# Fitting a nanobody to a YafY family transcriptional regulator

The surface this nanobody came to cover was a patch of strands, flanked by loops and helices, in the C-terminal part of a YafY family transcriptional regulator from Alphaproteobacteria. All structures and binding changes described here were computational predictions, not experimental observations.

Target sequence: MPLRRADRLFDILRLLRAAPGPVTAGELAEALEVTPRTIYRDMAALQGRRIPIEGAAGIGYVLRRGFDLPPLMFTEDEAEAIAVAMRLLARTGDTGLQKAADGVLSKLTLVVPDLLHGTLTSAVVYVSKAGAPVPEQRDLPSTVRHAIRGTRKMRIAYQDGEGTRTLRVIQPFAVEYYVEATLVCAWCELRNDIRHFRTDRIVAAEVLDETFAMPEAVIAEWAAAHDDR

Starting nanobody: QVQLQESGGGLVQAGGSLRLSCTTSGLISRINDLSWFRQAPGEEREFVGAIGWRSGSTDYADSVKGRFTISRDNAKNTFYLQMNSLKTEDTAVYYCAALTFDDSPSESDYDYWGQGTQVTVSS

This is the structural model for those sequences.
């Protein structure tokens, strides 16, 4: 008995999704090192699970576009890790990520077996928000992530611990999430250096139309010195 | 967590020179600025000077400008305070401190401090 069937059925779906057109039973059998008879049985199993595989003699099998993924195979520990990670996002002060985390859990419960639903929706681990950073503007972390994805400059008003404000044009390239702070990592044009700005001290922010390109070597040097603990 | 350790303090005659060292370890990628502060007996702690960790830009208190120089050795994760033309009023405990999250020289924003090293300038 060469392969676990669940692994093989997933590989069939992966191959069909990647293919530019129909895939024959012979092609699947060769790729997966099984007989065509095994592939026909697997296709019947997939179709019995309501997976929309269309097949015709002589032309092969096609996975219909727009199909949702089949149930994913997670261990209980993997499902718990996902649930814990999504709860930890509550500490980021990033409401956009928190909403996305709810969306991730909702989508996963649609595609994983029912026995994992309790693990994904209820965790025995509770995450305290005590001491977590709260950004001055609720949408700031989302705005920063948008600027990073688009490689766009930002203008920020940054306030020190004594209330003094400075205006900065920055080139944001990363966000760092720590227990006590969330930091925007950016080239600061006022300082001509990489600086780390606390999100709870950015009192105003505007994404500029102007784009930037930071040298890969500068980011790599910063990343190599980065403590990812 | 950034750990800071000072060394190089001691007794020196007025007009003399002394070099202090501050070795850094831990989350050093988060450091914006490194600074020296000092506290004389019966006085409040005062800013001496700062260096930007990556840029190397320096700033000094007026009382030490022209006499003290801050430099760094990134390969050793160490920064230095070179003190020249020392005066008796420079007698103090000298501390190094790291500004990790904020782009501000406010003393209240420094998150990590060394234990201090005594400098005594005799007449």
């Amino acid at each position: 008995m060469p392969l676990r069937r669940a692994d093989r059925l997933f590989d069939i779906l992966r191959l069909l999704r990647a293919a530019p057109g129909p895939v024959t039973a012979g092609e699947l059998a060769e790729a997966l090192e099984v007989t065509p008879r095994t592939i026909y049985r697997d296709m019947a199993a997939l179709q019995g699970r309501r997976i929309p595989i269309e097949g015709a003699a002589g032309i092969g099998y096609v996975l219909r576009r727009g199909f949702d993924l089949p149930p994913l195979m997670f261990t209980e520990d993997e499902a718990e890790a996902i649930a814990v990670a999504m709860r930890l996002l509550a500490r980021t002060g990033d409401t956009g990520l928190q909403k996305a985390a709810d969306g991730v859990l909702s989508k996963l419960t649609l595609v994983v077996p029912d026995l994992l639903h309790g693990t994904l929706t209820s965790a025995v681990v509770y995450v305290s928000k005590a001491g977590a950073p709260v950004p001055e503007q609720r949408d700031l972390p989302s705005t920063v992530r948008h600027a990073i994805r688009g490689t766009r400059k930002m203008r920020i008003a940054y306030q020190d611990g004594e209330g003094t404000r400075t205006l900065r044009v920055i080139q944001p390239f990363a966000v760092e999430y720590y227990v006590e702070a969330t930091l925007v990592c950016a080239w600061c044009e006022l300082r001509n250096d990489i600086r780390h700005f606390r999100t709870d001290r950015i009192v105003a922010a505007e994404v500029l139309d102007e784009t930037f390109a930071m040298p890969e070597a500068v980011i790599a040097e910063w990343a190599a010195a980065h403590d990812d603990r | 967590q950034v750990q800071l350790q000072e060394s190089g303090g001691g007794l020196v005659q007025a007009g003399g020179s002394l070099r202090l060292s501050c070795t850094t370890s831990g989350l050093i990628s988060r450091i914006n600025d490194l600074s020296w502060f000092r506290q004389a007996p019966g006085e409040e702690r005062e800013f001496v000077g700062a260096i930007g960790w990556r840029s190397g830009s320096t700033d000094y208190a007026d009382s030490v400008k022209g006499r003290f120089t801050i430099s760094r050795d990134n390969a050793k994760n160490t920064f230095y305070l070179q003190m020249n033309s020392l005066k008796t009023e420079d007698t103090a405990v000298y501390y190094c401190a790291a500004l990790t999250f904020d782009d501000s020289p406010s003393e209240s924003d420094y998150d990590y401090w060394g234990q201090g090293t005594q400098v005594t300038v005799s007449s």

Numbering runs sequentially along each chain and follows no antibody scheme. Each round made its replacements on the baseline, meaning the best design up to that point.

## Round 1: N32T and D102R

The computed result for N32T with D102R was weaker binding than the starting design. These replacements put a branched side chain in CDR1 and reversed a charge in CDR3. Neither design could be placed reliably on the target, so no contacts explained the loss, and the pair was dropped.

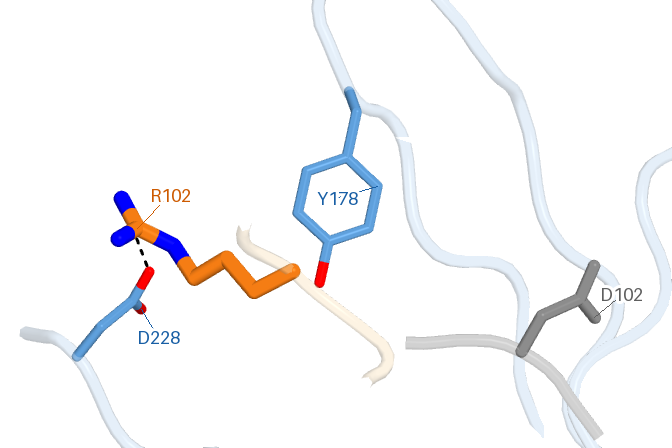
D102R near target Y178 and D228, with the old binder laid onto the new pose, the old side chain gray, the new one orange and target residues blue. Each close-up shows one of several predicted models, with close polar atoms joined by dashes; a bond that most other predictions lack is treated as absent in the text.

## Round 2: N32Y

In simulations of the complex, the N32Y variant was predicted to bind less favorably than the baseline. A bulky ring may have suited this CDR1 position poorly, but with no dependable pose before or after, that remained a guess. The starting design stayed.

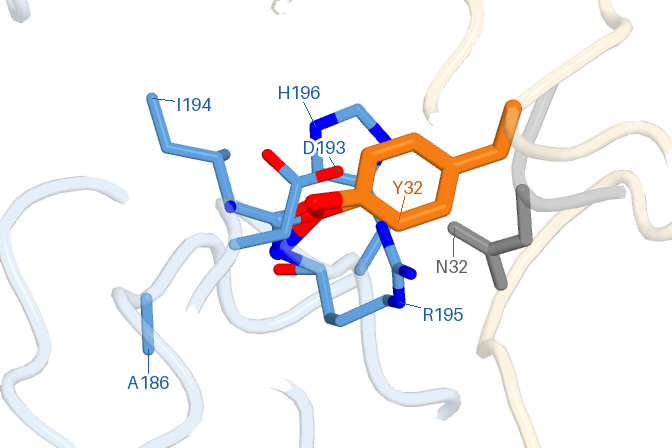
N32Y with target A186, D193, I194, R195 and H196.

## Round 3: S29G

The predicted consequence of S29G for complex formation was a gain. The nanobody now had a credible pose, with G29 of CDR1 grazing target H196, A225 and H226. Glycine allows close approaches and unusual backbone angles, which may have helped the loop settle beside the target's helix. This became the baseline.

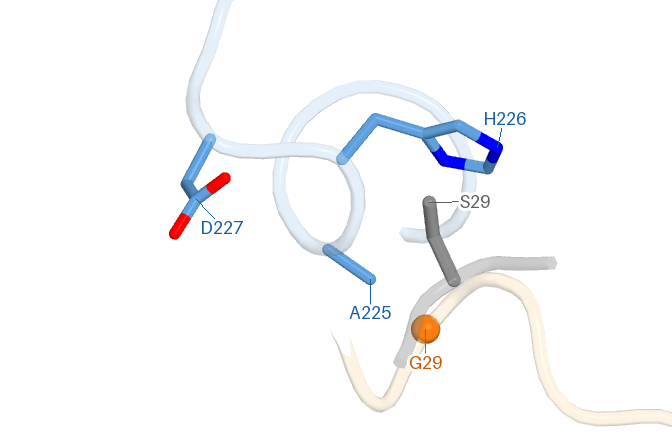
S29G beside target A225, H226 and D227.

## Round 4: D33G

Where D33G was made, modelled affinity fell sharply. D33 in CDR1 had formed a salt bridge with target R195, and with glycine there the complex had no trustworthy pose. Losing the charge pair probably mattered, and extra loop flexibility may have added to the cost. D33 was kept.

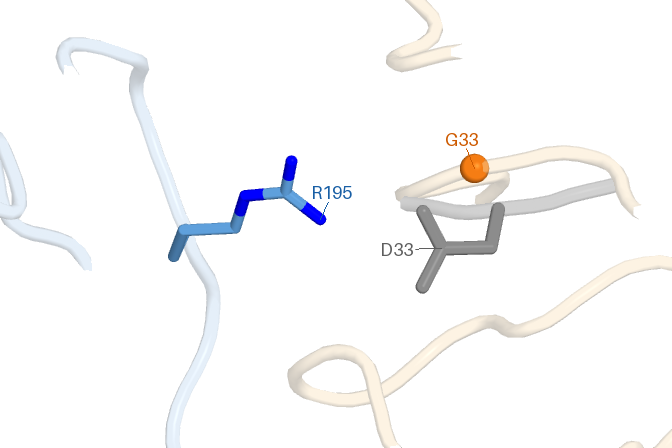
D33G next to target R195.

## Round 5: I28T, N32D and F101Y

As for I28T, N32D and F101Y together, the variant was predicted to bind far more tightly. In CDR1, N32 had rested against target R195 and hydrogen-bonded to the backbone of target H196. D32 kept those contacts and added a salt bridge and a backbone hydrogen bond to R195, plus packing and a further hydrogen bond with H196. Aspartate is nearly the same shape as asparagine, so it plausibly supplied a matching charge without needing more room.

Binder T28 brushed target A225, where I28 had made no lasting contact. In CDR3, Y101 kept the phenylalanine's contact with target R198 but lost that with L183. Elsewhere, binder D102 settled against target Y158, and binder E107 against the like-charged target E162. Binder S104, S106 and D109 lost interactions with target D160, E162 and G161, respectively.

N32D offered the clearest chemical explanation, but it was never tested alone. All three replacements were carried forward.

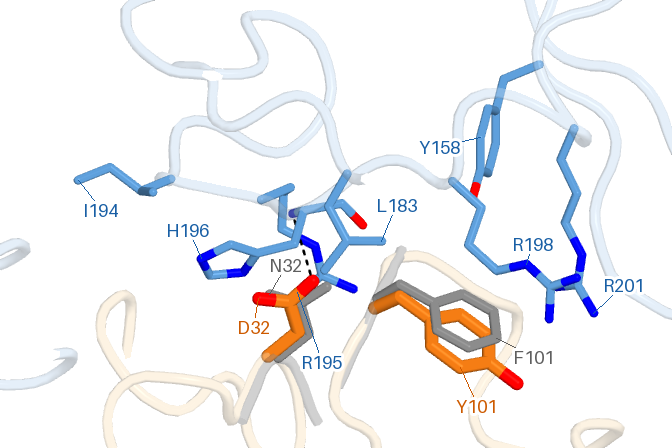
N32D and F101Y among target residues including L183, R195, H196 and R198.

## Round 6: G52A and D109E

Tighter binding was computed for G52A with D109E. In CDR2, A52 made glancing contact with target D193 and R195, where glycine had none that persisted. Position 109 in CDR3 had no stable contact with either acid in place. The added methyl group may have filled a small gap or steadied CDR2, but these contacts explained little. Both replacements joined the baseline.

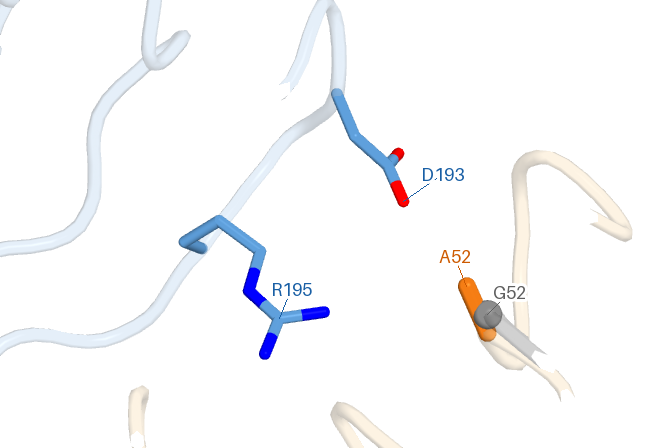
G52A near target D193 and R195.

## Round 7: S55L, Y101K and S104D

In simulations, the variant with S55L, Y101K and S104D was predicted to bind far less favorably than the baseline. S55 in CDR2 had lain against target D193, while in CDR3, Y101 had leaned on target R198 and S104 had skimmed target D160. The variant had no reliable pose.

Judging from the old geometry, it put a lysine by an arginine, an aspartate by an aspartate and a greasy leucine by an acid. Any of these mismatches could have contributed, and none was kept.

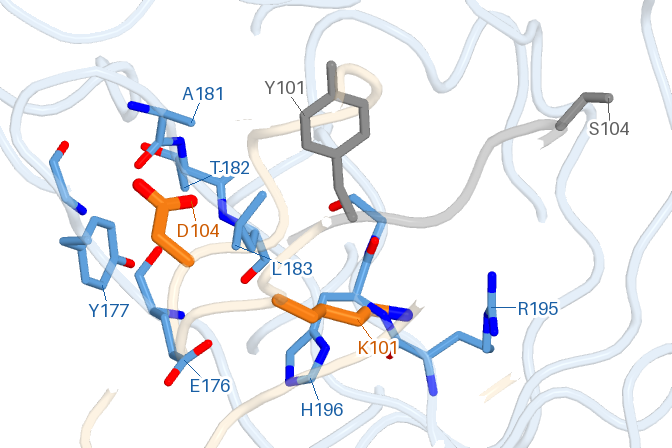
Y101K and S104D laid onto the earlier pose, with target residues including Y178, L183, R195 and H196.

## Round 8: L99K

L99K meant a predicted loss for complex formation. Neither side chain at this CDR3 position engaged the target steadily, so the effect was probably indirect, perhaps through loop shape. Binder Y101 gained contact with target H196, and binder E109 a salt bridge with target R201. However, binder D102 lost its packing against target Y158, and binder D103 its backbone hydrogen bond to target R191. A new salt bridge did not guarantee a net gain, and L99 stayed.

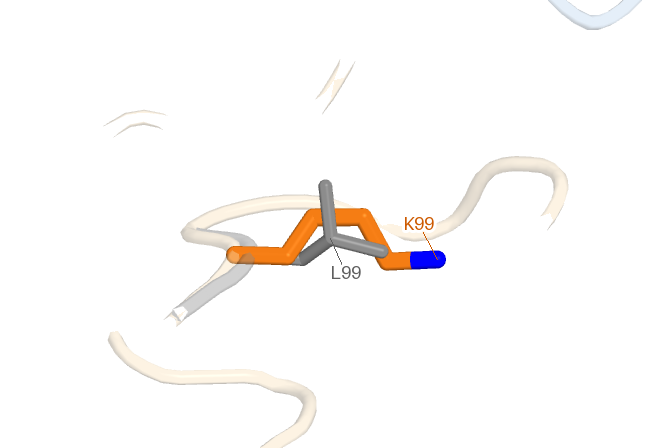
L99K, with no target residue close enough to be drawn.

## Round 9: R54D, S55F and D103E

With R54D, S55F and D103E in place, expected affinity dropped steeply. In CDR2, R54 had packed against target I194. D54 kept that contact and hydrogen-bonded to target H226, but brought its negative charge close to target D193. Binder F55 spread across target W187, D193 and I194, where serine had met only D193. In CDR3, E103 reproduced the aspartate's contacts, including a salt bridge with target R201.

Meanwhile, binder G29 lost its backbone hydrogen bond with target A225, and binder R30 its salt bridge with target E180. Repulsion and a disturbed CDR1 may have outweighed the new contacts. The set was discarded.

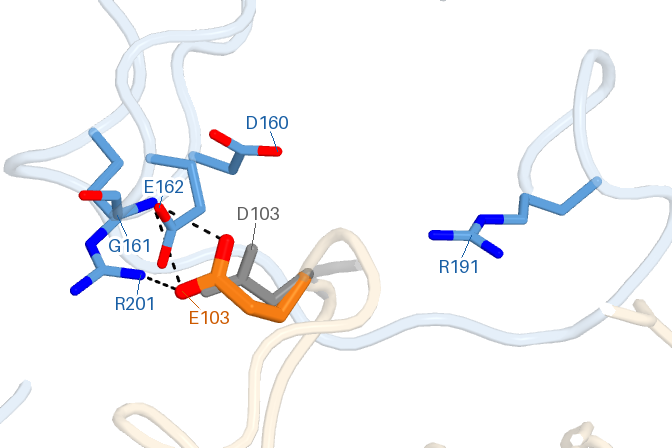
D103E with target D160, G161, E162, R191 and R201.

## Round 10: L27I

Regarding L27I, the variant was predicted to bind about as well as the baseline. L27 in CDR1 had rested on target D228, and isoleucine reached target H226 too. This spot apparently tolerated either hydrophobic shape, and leucine was retained.

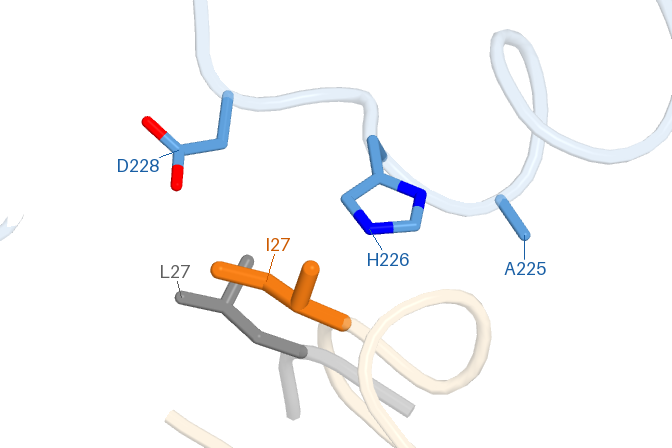
L27I beside target A225, H226 and D228.

## Round 11: D33V, T100V and Y101H

Computation gave much weaker binding for D33V, T100V and Y101H. Before the change, binder D33 had paired with target R195, T100 had lightly met target L183 and H196, and Y101 had lain against target R198. Afterwards no pose was convincing. Valine could not form the salt bridge, and histidine offered the arginine a smaller ring, but the individual costs could not be separated. The baseline stood.

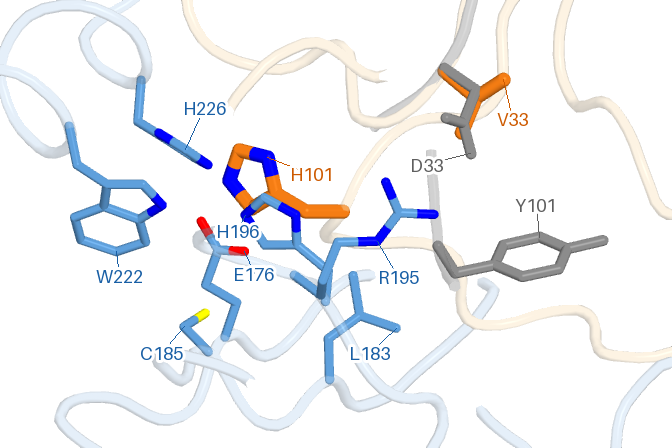
Y101H and D33V laid onto the earlier pose, with target residues including L183, R195 and H196.

## Round 12: D102P

The simulated D102P variant was expected to bind far less favorably than the baseline. D102 in CDR3 had formed salt bridges with target R168, R191 and R195 and packed against Y158, R195 and F197. Its backbone had also hydrogen-bonded to target Y158 and to the backbone of H196.

With proline, the nanobody could not be placed with confidence. Proline removes the charge and the backbone NH while restricting the loop, so the damage could not be assigned to charge alone. D102 stayed.

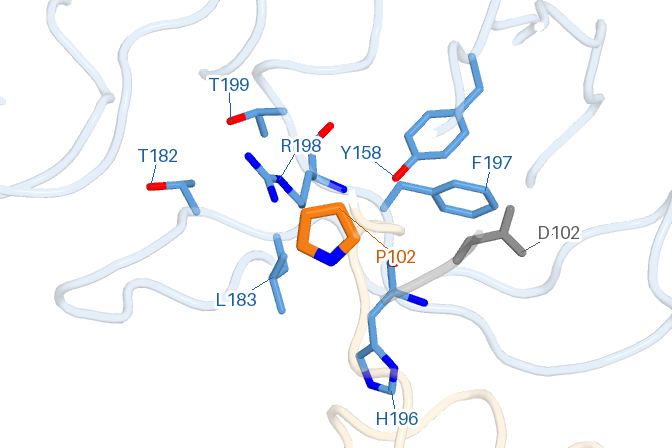
D102P laid onto the earlier pose, with target residues including Y158, H196, F197 and R198.

## Round 13: T28V, D33Y and A52Y

For T28V, D33Y and A52Y, the modelled effect on complex formation was a loss. Binder Y33 and Y52 both packed against target R195, replacing the salt bridge from D33 and the faint touch from A52. Binder V28 met target H226, whereas threonine had grazed A225.

Binder G29 lost its backbone bond to target A225, and binder R30 left target Y178 and E180 for E176. Aromatic packing on the arginine may have partly made up for the missing charge, since a pose survived, but the set was not adopted.

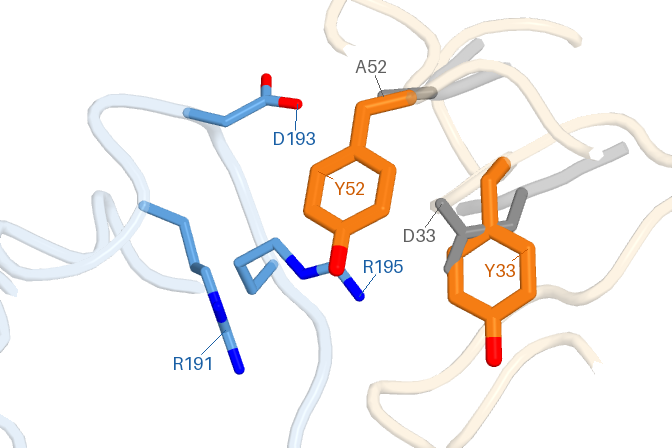
A52Y and D33Y with target R191, D193 and R195.

## Round 14: G26Y, D32E and D102F

Where G26Y, D32E and D102F were made, predicted affinity was roughly preserved. Position 26 in CDR1 had no steady contact before or after. Binder E32 kept the aspartate's hydrogen bonds and packing but lost the salt bridge to target R195. Binder F102 gave up the aspartate's polar network and lay against target L183 and R198.

The pose shifted, with binder R30 moving to target E176 and H196, and binder G29 losing its bond to target A225. Nonpolar packing in a different pose may have compensated, suggesting that an acid at 102 was not indispensable. With no clear gain, the baseline remained.

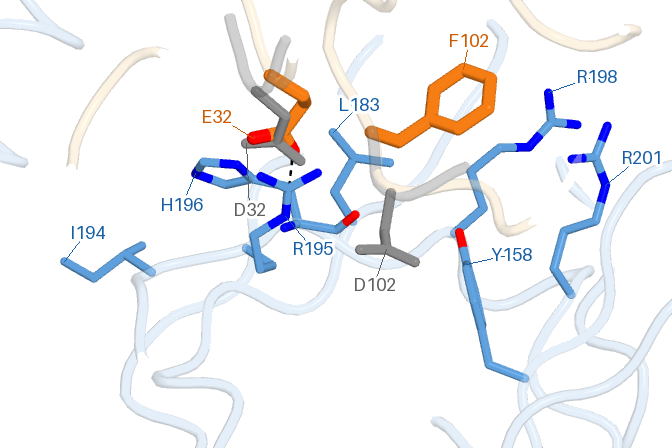
D102F and D32E among target residues including Y158, L183, R195, H196 and R198.

## Round 15: D33Q and R54K

As for D33Q with R54K, the variant was expected to bind far more loosely. Binder D33 had bridged to target R195 and binder R54 had rested on target I194, but the variant had no dependable pose. Lysine preserved a charge while glutamine removed one, making D33Q the likelier cause, though it was not isolated. Neither was kept.

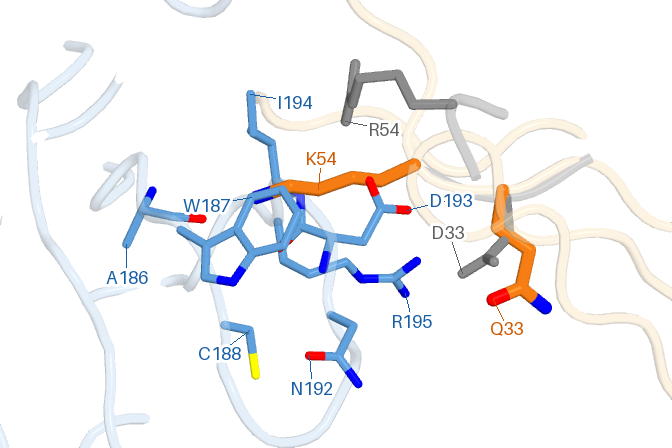
R54K and D33Q laid onto the earlier pose, with target residues including W187, D193, I194 and R195.

## The final design and what this target wanted

The best design was the baseline from round 6, carrying I28T, S29G, N32D, G52A, F101Y and D109E. It was predicted to bind far better than the start, with moderate confidence in its interface.

Final nanobody: QVQLQESGGGLVQAGGSLRLSCTTSGLTGRIDDLSWFRQAPGEEREFVGAIAWRSGSTDYADSVKGRFTISRDNAKNTFYLQMNSLKTEDTAVYYCAALTYDDSPSESEYDYWGQGTQVTVSS

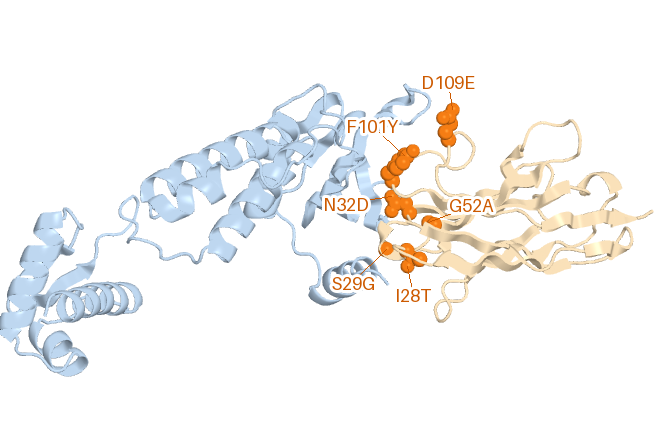
The whole final complex, with the target pale blue, the binder pale orange and side chains that differ from the start as orange spheres.

The predictions favored short acidic side chains around target R195, supplied by binder D32, D33 and D102, with D102 also reaching target R168 and R191. The case was strongest for D33, since every variant that replaced it fared worse. Positions 32 and 102 had more latitude, accepting glutamate and phenylalanine together in a shifted pose.

Around that core, the models favored glycine at binder position 29, against target A225 and H226. The best design also had an aromatic ring at 101 on target R198, a small alanine at 52, and salt bridges from R30 to target E180 and from D103 to target R201.

The predictions disfavored proline at binder position 102, lysine at 99 and tyrosine at 32. On the less certain evidence of combined replacements, they also disfavored bulky residues at 52 and 55, and new like charges beside target D193 or R198.